# Fitting a minibinder to a bacterial VOC domain-containing protein

The starting design is a 66-residue, four-helix minibinder modelled against a bacterial VOC domain-containing protein. Every structure and every effect on binding described here comes from computation, not experiment.

Target sequence: MTAPANAGPPTVYPAFRFDDAPAAIDWLERAFGFRRGLVVPGEDGAIAHAELSFGAGGVMLGSPRKAPSDDPWADARFGLYVVVEKVDAHYEAAKAAGARIVREVNDTEYGSREYSALDLEGNLWSFGSYRPGDAGV

Starting binder sequence: QKKELYGYLKEPKVLAEVERSAEMAVKNPRMLELIERMRDNPNLSEAVRQFAQATLERAEELKKEQ

Computed backbone of the complex, before any changes:
């Protein structure tokens, strides 16, 4: 019998947006001892997606994204990312439970089916199908 | 003027990450599979798909050098 999910890689990750994401990656490595994992450059010096590991855990980060609409919340700097298997079903259940959707379910630039919501006190959560690497992150 | 020669895959920062990701992909099958899915996903940005393609080509070169 295989061990429960706690024997595998984490499913909950801190996620950040940094104005200077390349500098942030370097700083987290030098100052806090994170280990650089996958780094996917975007255009014009931006970082589309990055993962840094610390032991079994890690963090995700990237450059700020322009809002797809006039909604200013797209400027969020911190949230939590949770790996889920059936993202669309999770999205519908969250909506039915009263979650405030701030990013409709869609495919992201790093190959994740994903949505984002605020909880009852306005904390930012993202739920996605992408599983950060557990060996190199 | 030669500005069109400095496209996405000609930027030193991009090439550095291609090399690093290729080295990881050679040693990590899960990373290789992820990058293959990035290359093959038509919904991803052109920059990300170019990154994935270049990384896979570089990983193949590295395997031949081993």

The binder lies along the target strand that runs from Arg36 to Glu43. Binder Tyr8 hydrogen-bonds to the backbone of target Pro41, while binder Glu17 forms a salt bridge with target Arg36. Binder Met38, Val48 and Phe51 gather around target Val40, and binder Leu44 reaches target loop residues Glu109 and Tyr110.

Each round alters the parent sequence, meaning the best design so far. Residues belong to the binder unless marked as the target's.

## Round 1

Problem: Do arginine in place of Met24, leucine in place of Arg37 and lysine in place of Glu46 make a weaker predicted binder?

Solution: Yes, weaker, so the parent sequence stays. On helix 2, Arg24 rests against target Gly37 just as methionine does. Positions 37 and 46 have no lasting contact with the target before or after, so the contacts leave the loss unexplained.

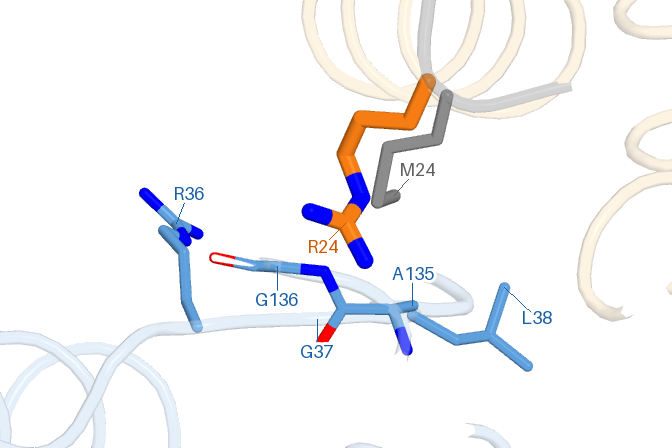
Arginine (new, orange) in place of Met24 (old, gray), with target Arg36, Gly37 and Leu38 in blue. Each close-up shows one of several predicted models, with close polar atoms joined by dashes; only those that persist from model to model count as bonds in the text.

## Round 2

Problem: Is binding predicted to be better with isoleucine in place of Tyr8, histidine in place of Ser45 and histidine in place of Ala47?

Solution: No, far worse, and the changes are dropped. In the parent sequence, Tyr8 on helix 1 meets target Pro41, loop residue Ser45 meets target Glu109, and Ala47 grazes target Glu43. The variant cannot be placed reliably on the target, so the cause remains open.

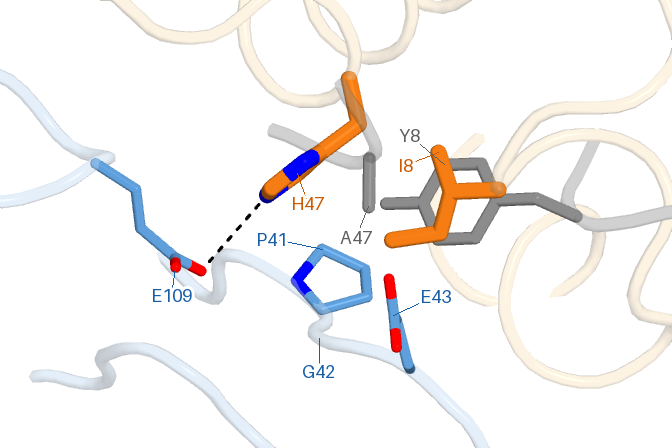
Isoleucine in place of Tyr8 and histidine in place of Ala47, with target Pro41, Gly42, Glu43 and Glu109.

## Round 3

Problem: With glutamine in place of Ser21, phenylalanine in place of Ile35 and lysine in place of Asn43, does the binder become less sticky toward the target?

Solution: No, it is predicted to become stickier, and this is the new parent sequence. Where Ser21 on helix 2 hardly reaches the strand, the longer glutamine hydrogen-bonds to the backbone of target Gly37 and Val39 and lies against target Leu38 and Val39.

The other two positions newly join the interface. Phe35 on helix 3 covers the hydrophobic target Leu38, and loop residue Lys43 forms a salt bridge with target Asp107. Val14 loses its packing with target Pro41. Any of the three changes could account for the gain.

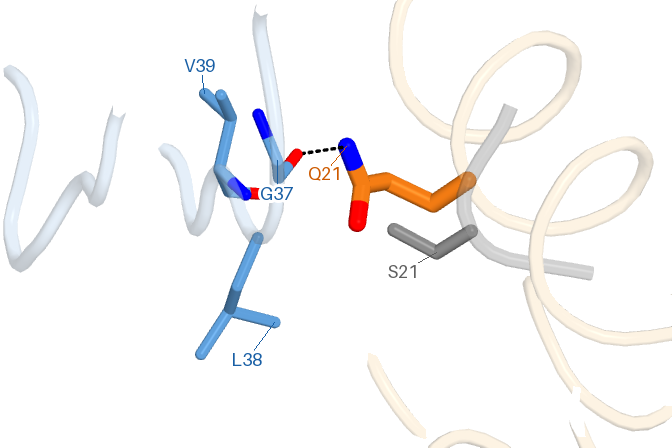
Glutamine in place of Ser21, with target Gly37, Leu38 and Val39.

## Round 4

Problem: What are tyrosine in place of Val14, glutamine in place of Glu17 and phenylalanine in place of Leu34 likely to do to binding?

Solution: Diminish it greatly, by prediction, so none is kept. No dependable bound arrangement emerges. Glutamine removes the charge that pairs with target Arg36, and the new rings may crowd target Pro41, Leu38 or Tyr130, but these effects cannot be separated.

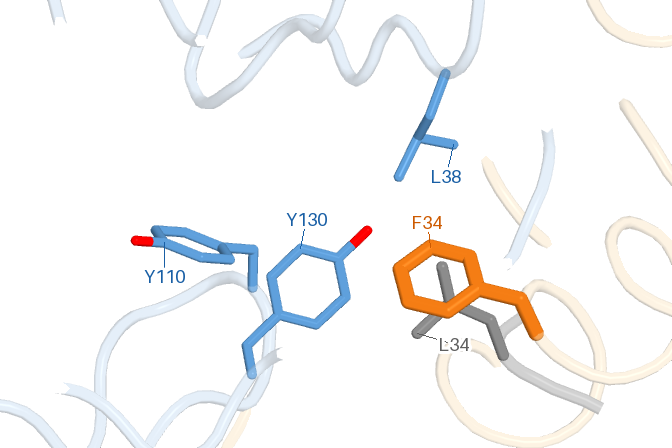
Phenylalanine in place of Leu34, with target Leu38, Tyr110 and Tyr130.

## Round 5

Problem: Say the binder has phenylalanine in place of Leu34, tryptophan in place of Met38 and isoleucine in place of Phe51. Gain, loss, or no real change?

Solution: A large predicted loss, and the parent sequence stands. The rings on helix 3 reach further, Phe34 to target Val40 and Trp38 to target His49 and Tyr110. Yet Ile51 on helix 4 only skims target Val40 and Pro41, which phenylalanine covers, and Tyr8 and Gln21 lose hydrogen bonds to the strand. Extra contact nearby apparently cannot make up for a poorer fit there.

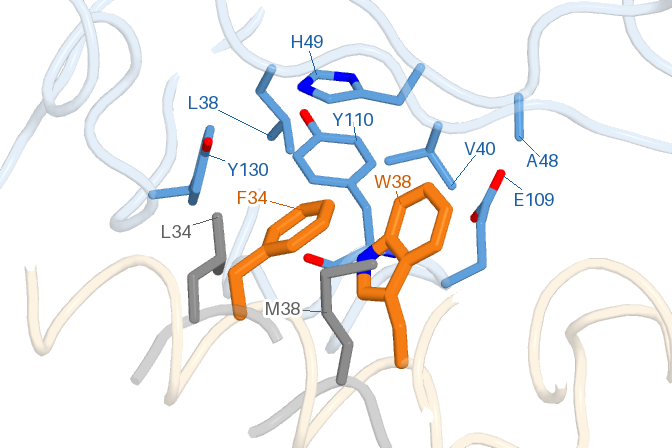
Phenylalanine in place of Leu34 and tryptophan in place of Met38, with target Leu38, Val40, His49, Tyr110 and Tyr130.

## Round 6

Problem: Do leucine in place of Tyr8, asparagine in place of Gln21 and glutamine in place of Arg30 weaken predicted binding?

Solution: Yes, greatly, and they are discarded. Asparagine, one carbon shorter than glutamine, keeps the hydrogen bond to target Val39 but loses the bond to target Gly37 and the packing alongside, suggesting that reach matters. Leu8 also leaves the target, and Gln30 on helix 3 gives up the salt bridge to target Asp134, so the blame may be shared.

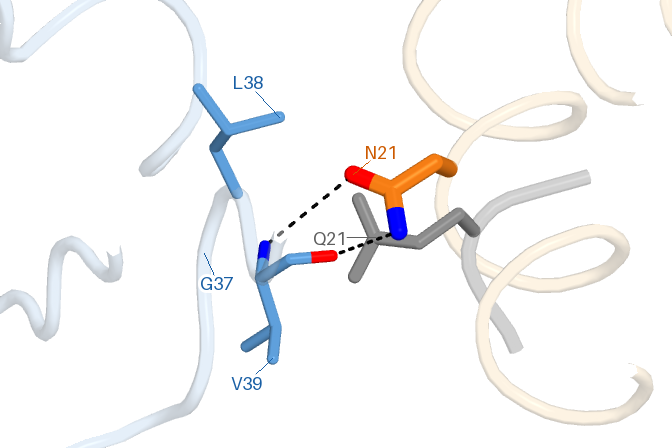
Asparagine in place of Gln21, with target Gly37, Leu38 and Val39.

## Round 7

Problem: Does the binder bind better with phenylalanine in place of Gln21, valine in place of Asn41 and tyrosine in place of Phe51?

Solution: No, it is predicted to bind far worse, and the parent sequence remains. The modelled complex is too uncertain to read. Phenylalanine's side chain cannot make glutamine's hydrogen bonds, a plausible cost, though the changes in the loop and on helix 4 may also matter.

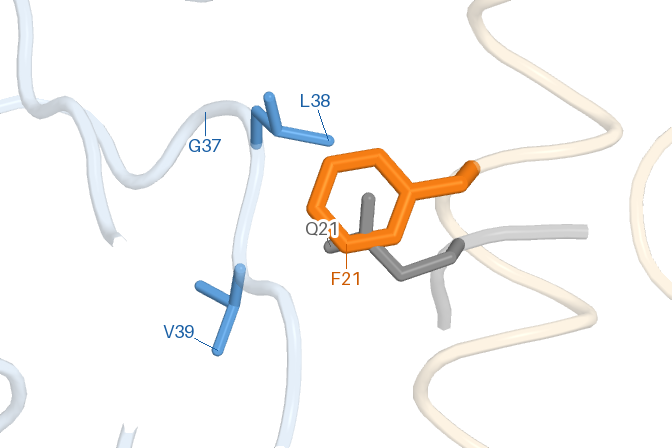
Phenylalanine in place of Gln21, with target Gly37, Leu38 and Val39.

## Round 8

Problem: With tyrosine in place of Leu34, arginine in place of Val48 and leucine in place of Phe51, is the binder expected to be less sticky?

Solution: Yes, much less, so nothing carries forward. Tyr34 keeps leucine's partners. On helix 4, Arg48 trades packing against target Val40 for a salt bridge with target Glu109, and Leu51 loses target Pro41. Tyr8 and Gln21 again lose hydrogen bonds. A new charge pair seems a poor substitute for hydrophobic cover of the strand.

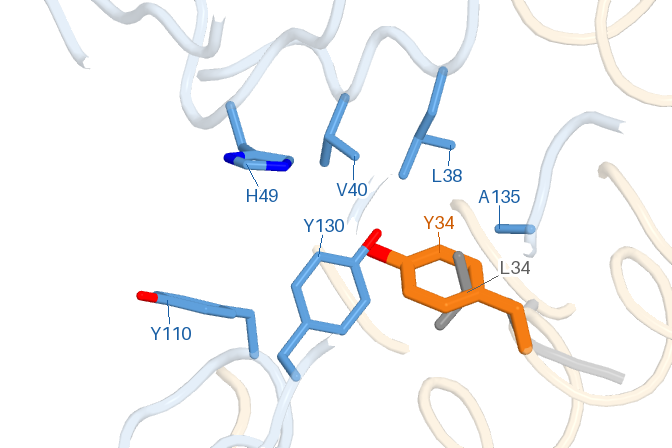
Tyrosine in place of Leu34, with target Leu38, Val40 and Tyr130.

## Round 9

Problem: What is the likely effect of methionine in place of Glu17, tryptophan in place of Gln21 and histidine in place of Val48?

Solution: Predicted binding falls sharply, and the variant is set aside. It has no trustworthy placement. Possible causes include losing the salt bridge to target Arg36, forcing a bulky ring against the strand's backbone, and putting a polar ring beside target Val40.

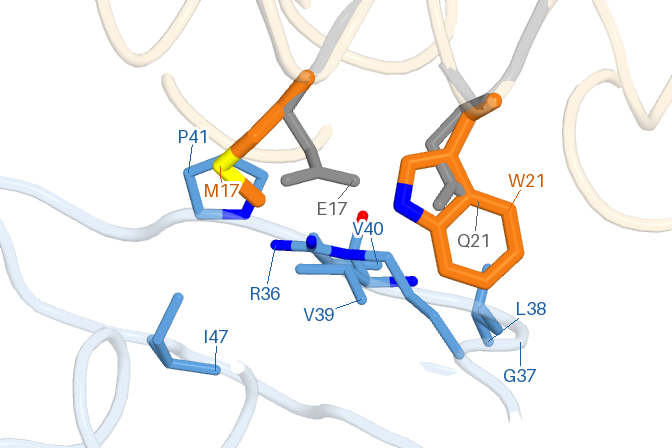
Tryptophan in place of Gln21 and methionine in place of Glu17, overlaid on the parent sequence's pose, with target Arg36 through Pro41.

## Round 10

Problem: Suppose we have arginine in place of Glu17, histidine in place of Met24 and leucine in place of Lys43. Gain, loss, or no real change?

Solution: A large computed loss, leaving the parent sequence as it is. The changes remove the binder's salt-bridge partners for target Arg36 and Asp107 and alter the side chain over target Gly37. Charge may contribute, but without a reliable structure that is conjecture.

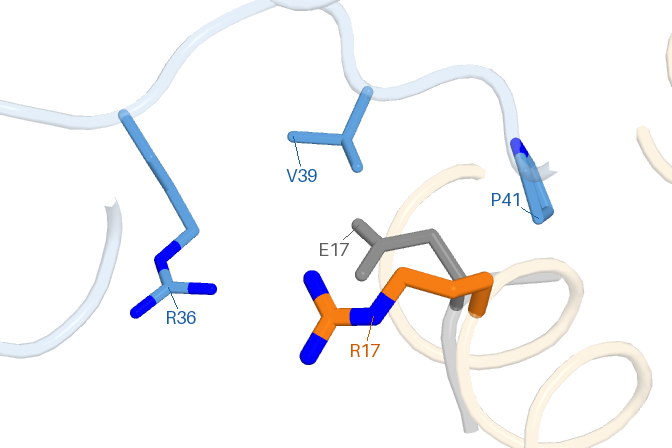
Arginine in place of Glu17, with target Arg36, Val39 and Pro41.

## Round 11

Problem: Do histidine in place of Gln21, isoleucine in place of Val48 and lysine in place of Phe51 make a weaker binder?

Solution: Yes, a far weaker one by prediction, and none is retained. How the variant sits is unresolved. Isoleucine is chemically close to valine, so the likelier suspects are the lost glutamine amide and the charge introduced beside hydrophobic target Val40 and Pro41.

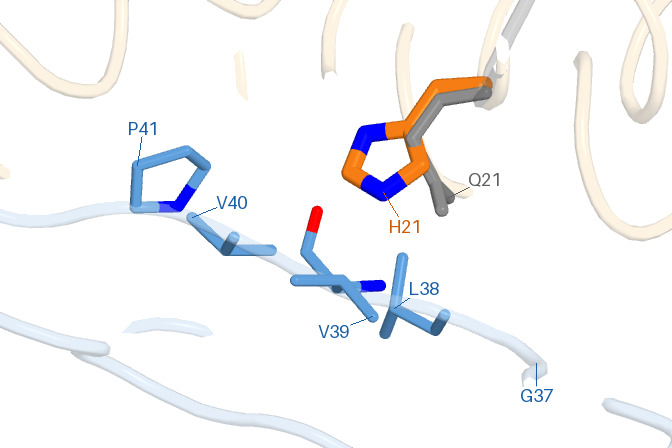
Histidine in place of Gln21, overlaid on the parent sequence's pose, with target Gly37 through Pro41.

## Round 12

Problem: Is predicted binding better with asparagine in place of Tyr6, arginine in place of Met24 and leucine in place of Met31?

Solution: Yes, better, and all three enter the parent sequence. Asn6 on helix 1 stays off the target, Arg24 keeps the contact with target Gly37, and Leu31 on helix 3 now brushes target Leu38. Elsewhere, Met38 gains target Tyr110 and Asn41 hydrogen-bonds to the backbone of target Glu109, while Gln21 releases target Val39.

A small resettling of the binder may explain the gain. Arg24 also appears in the weaker variant of round 1, so the accompanying changes or the different parent sequence evidently matter.

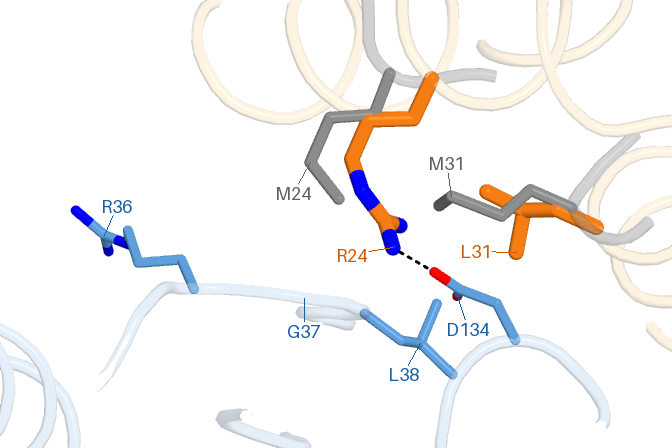
Arginine in place of Met24 and leucine in place of Met31, with target Arg36, Gly37, Leu38 and Asp134.

## Round 13

Problem: With isoleucine in place of Lys2, serine in place of Asn28 and serine in place of Asn41, does the binder become less sticky?

Solution: No, it is predicted to be about equally sticky, and the parent sequence is kept. All three sit outside the helices. Position 2 stays clear of the target, position 28 remains at its fringe, and Ser41 preserves the hydrogen bond to target Glu109, which may explain the tolerance.

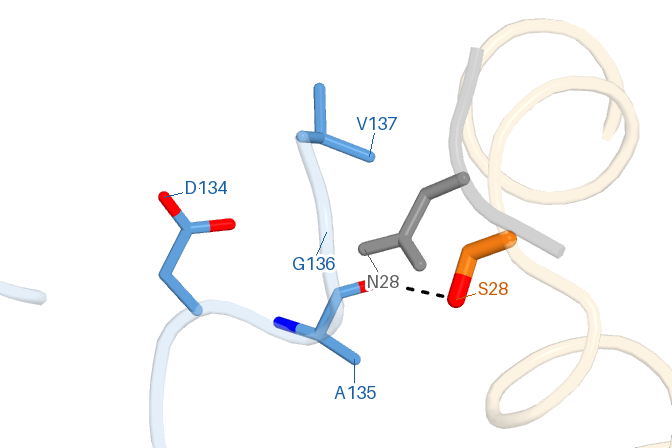
Serine in place of Asn28, with target Asp134 through Val137.

## Round 14

Problem: What are alanine in place of Tyr8, leucine in place of Met38 and serine in place of Leu44 likely to do to predicted binding?

Solution: Likely nothing much, and they are not adopted. Ala8 loses the hydrogen bond to target Pro41, Leu38 keeps target Tyr110 but loses target Val40, and Ser44 scarcely meets target Glu109. Ala47 settles against target Gly42 and Glu43, perhaps compensating. Tyr8 thus looks dispensable here, which casts doubt on it as the cause of earlier losses.

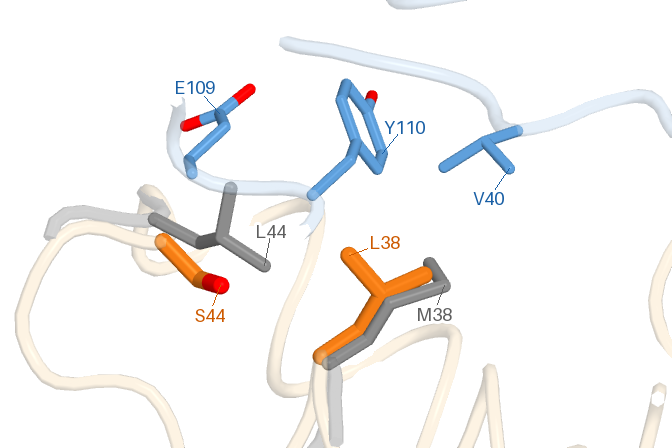
Leucine in place of Met38 and serine in place of Leu44, with target Val40, Glu109 and Tyr110.

## Round 15

Problem: Say the binder carries arginine in place of Glu17, proline in place of Leu44 and tyrosine in place of Phe51. Gain, loss, or no real change?

Solution: A large predicted loss, so the parent sequence holds. The contacts do not explain it: all three positions keep their partners, and Tyr51 adds a hydrogen bond to the backbone of target Val39. Repulsion from target Arg36, a stiffened loop or the cost of burying a hydroxyl could be responsible.

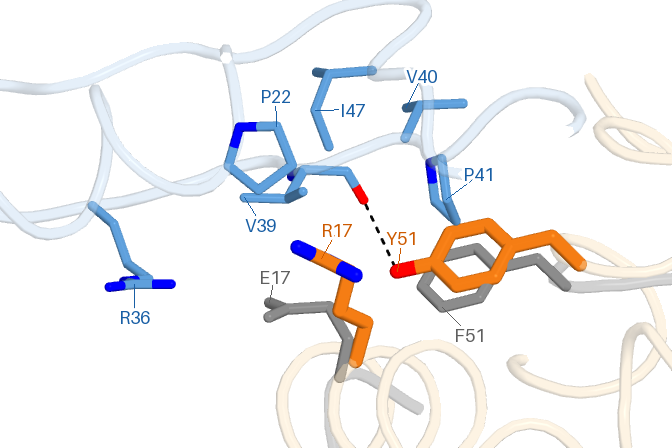
Arginine in place of Glu17 and tyrosine in place of Phe51, with target Arg36, Val39, Val40 and Pro41.

## Round 16

Problem: Do glutamate in place of Arg20, threonine in place of Arg24 and glutamate in place of Val48 weaken modelled binding?

Solution: Yes, and they are dropped. On helix 2, Glu20 turns a like-charge encounter with target Arg36 into a salt bridge, but forfeits arginine's hydrogen bonds to the backbone of target Arg36 and Gly37. The shorter Thr24 loses target Gly37, and Glu48 sets a charge against target Val40. These costs appear to outweigh the improved charge pairing.

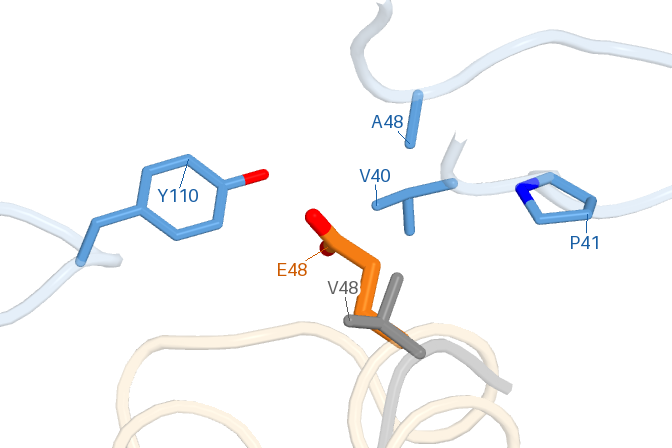
Glutamate in place of Val48, with target Val40, Pro41, Ala48 and Tyr110.

## Round 17

Problem: Does the binder bind better with histidine in place of Glu11, tyrosine in place of Arg24 and valine in place of Leu44?

Solution: No, predicted binding is worse, and the parent sequence stays. Loop residue 11 loses only a glancing contact with target Asp44 and Gly45. Val44 keeps target Glu109, while Tyr24 keeps target Gly37 and adds a hydrogen bond to the backbone of target Arg36. These contacts offer no clear reason for the decline.

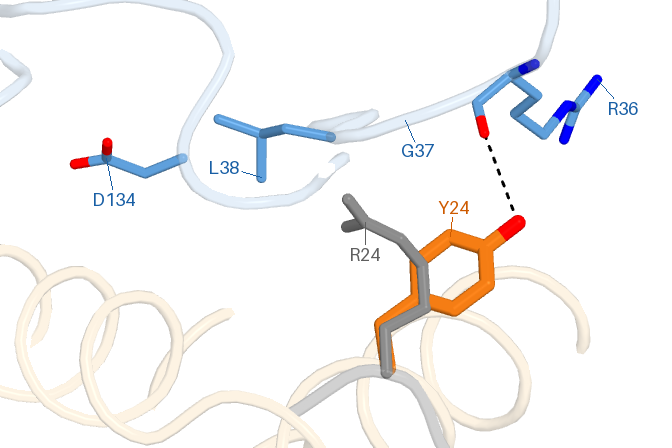
Tyrosine in place of Arg24, with target Arg36, Gly37, Leu38 and Asp134.

## What this target wants from a binder

The best design comes from round 12 and carries Gln21, Phe35 and Lys43 from round 3, together with Asn6, Arg24 and Leu31. It is predicted to bind far better than the start, with a confidently modelled interface.

Final binder sequence: QKKELNGYLKEPKVLAEVERQAERAVKNPRLLELFERMRDNPKLSEAVRQFAQATLERAEELKKEQ

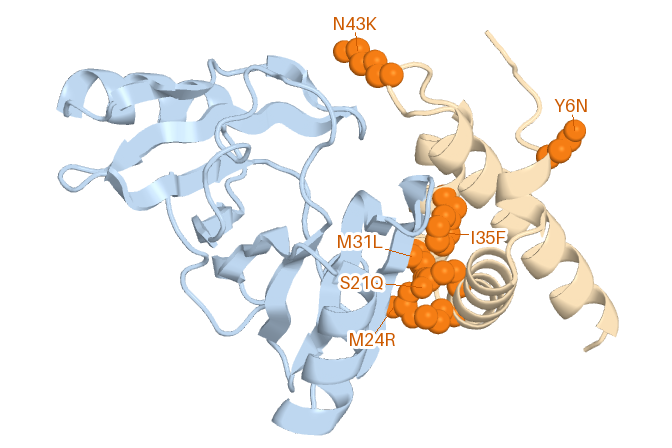
The whole final complex, with the target pale blue, the binder pale orange and side chains that differ from the start as orange spheres.

Because the changes come in groups, preferences at single positions are inferences. The predictions favor long polar side chains on helix 2, Arg20 and Gln21, that reach the backbone around target Arg36 and Gly37, flanked by Glu17 and Arg24. They also favor hydrophobic cover: Phe35 on target Leu38, Leu34 on target Tyr130, Met38 and Val48 on target Val40, and Phe51 across target Val40 and Pro41. At binder position 41, a small polar residue suits the backbone of target Glu109.

The predictions disfavor variants with a ring or a shorter amide at position 21, a charge at 48, an aromatic residue at 34, or any tested replacement of Glu17 or Phe51. Positions 8, 38 and 44 tolerate some smaller side chains. No salt bridge persists in the final interface, and adding one does not rescue a variant that fits the strand less well. Above all, the predictions favor a binder that hydrogen-bonds to the target strand's backbone while covering its hydrophobic side chains.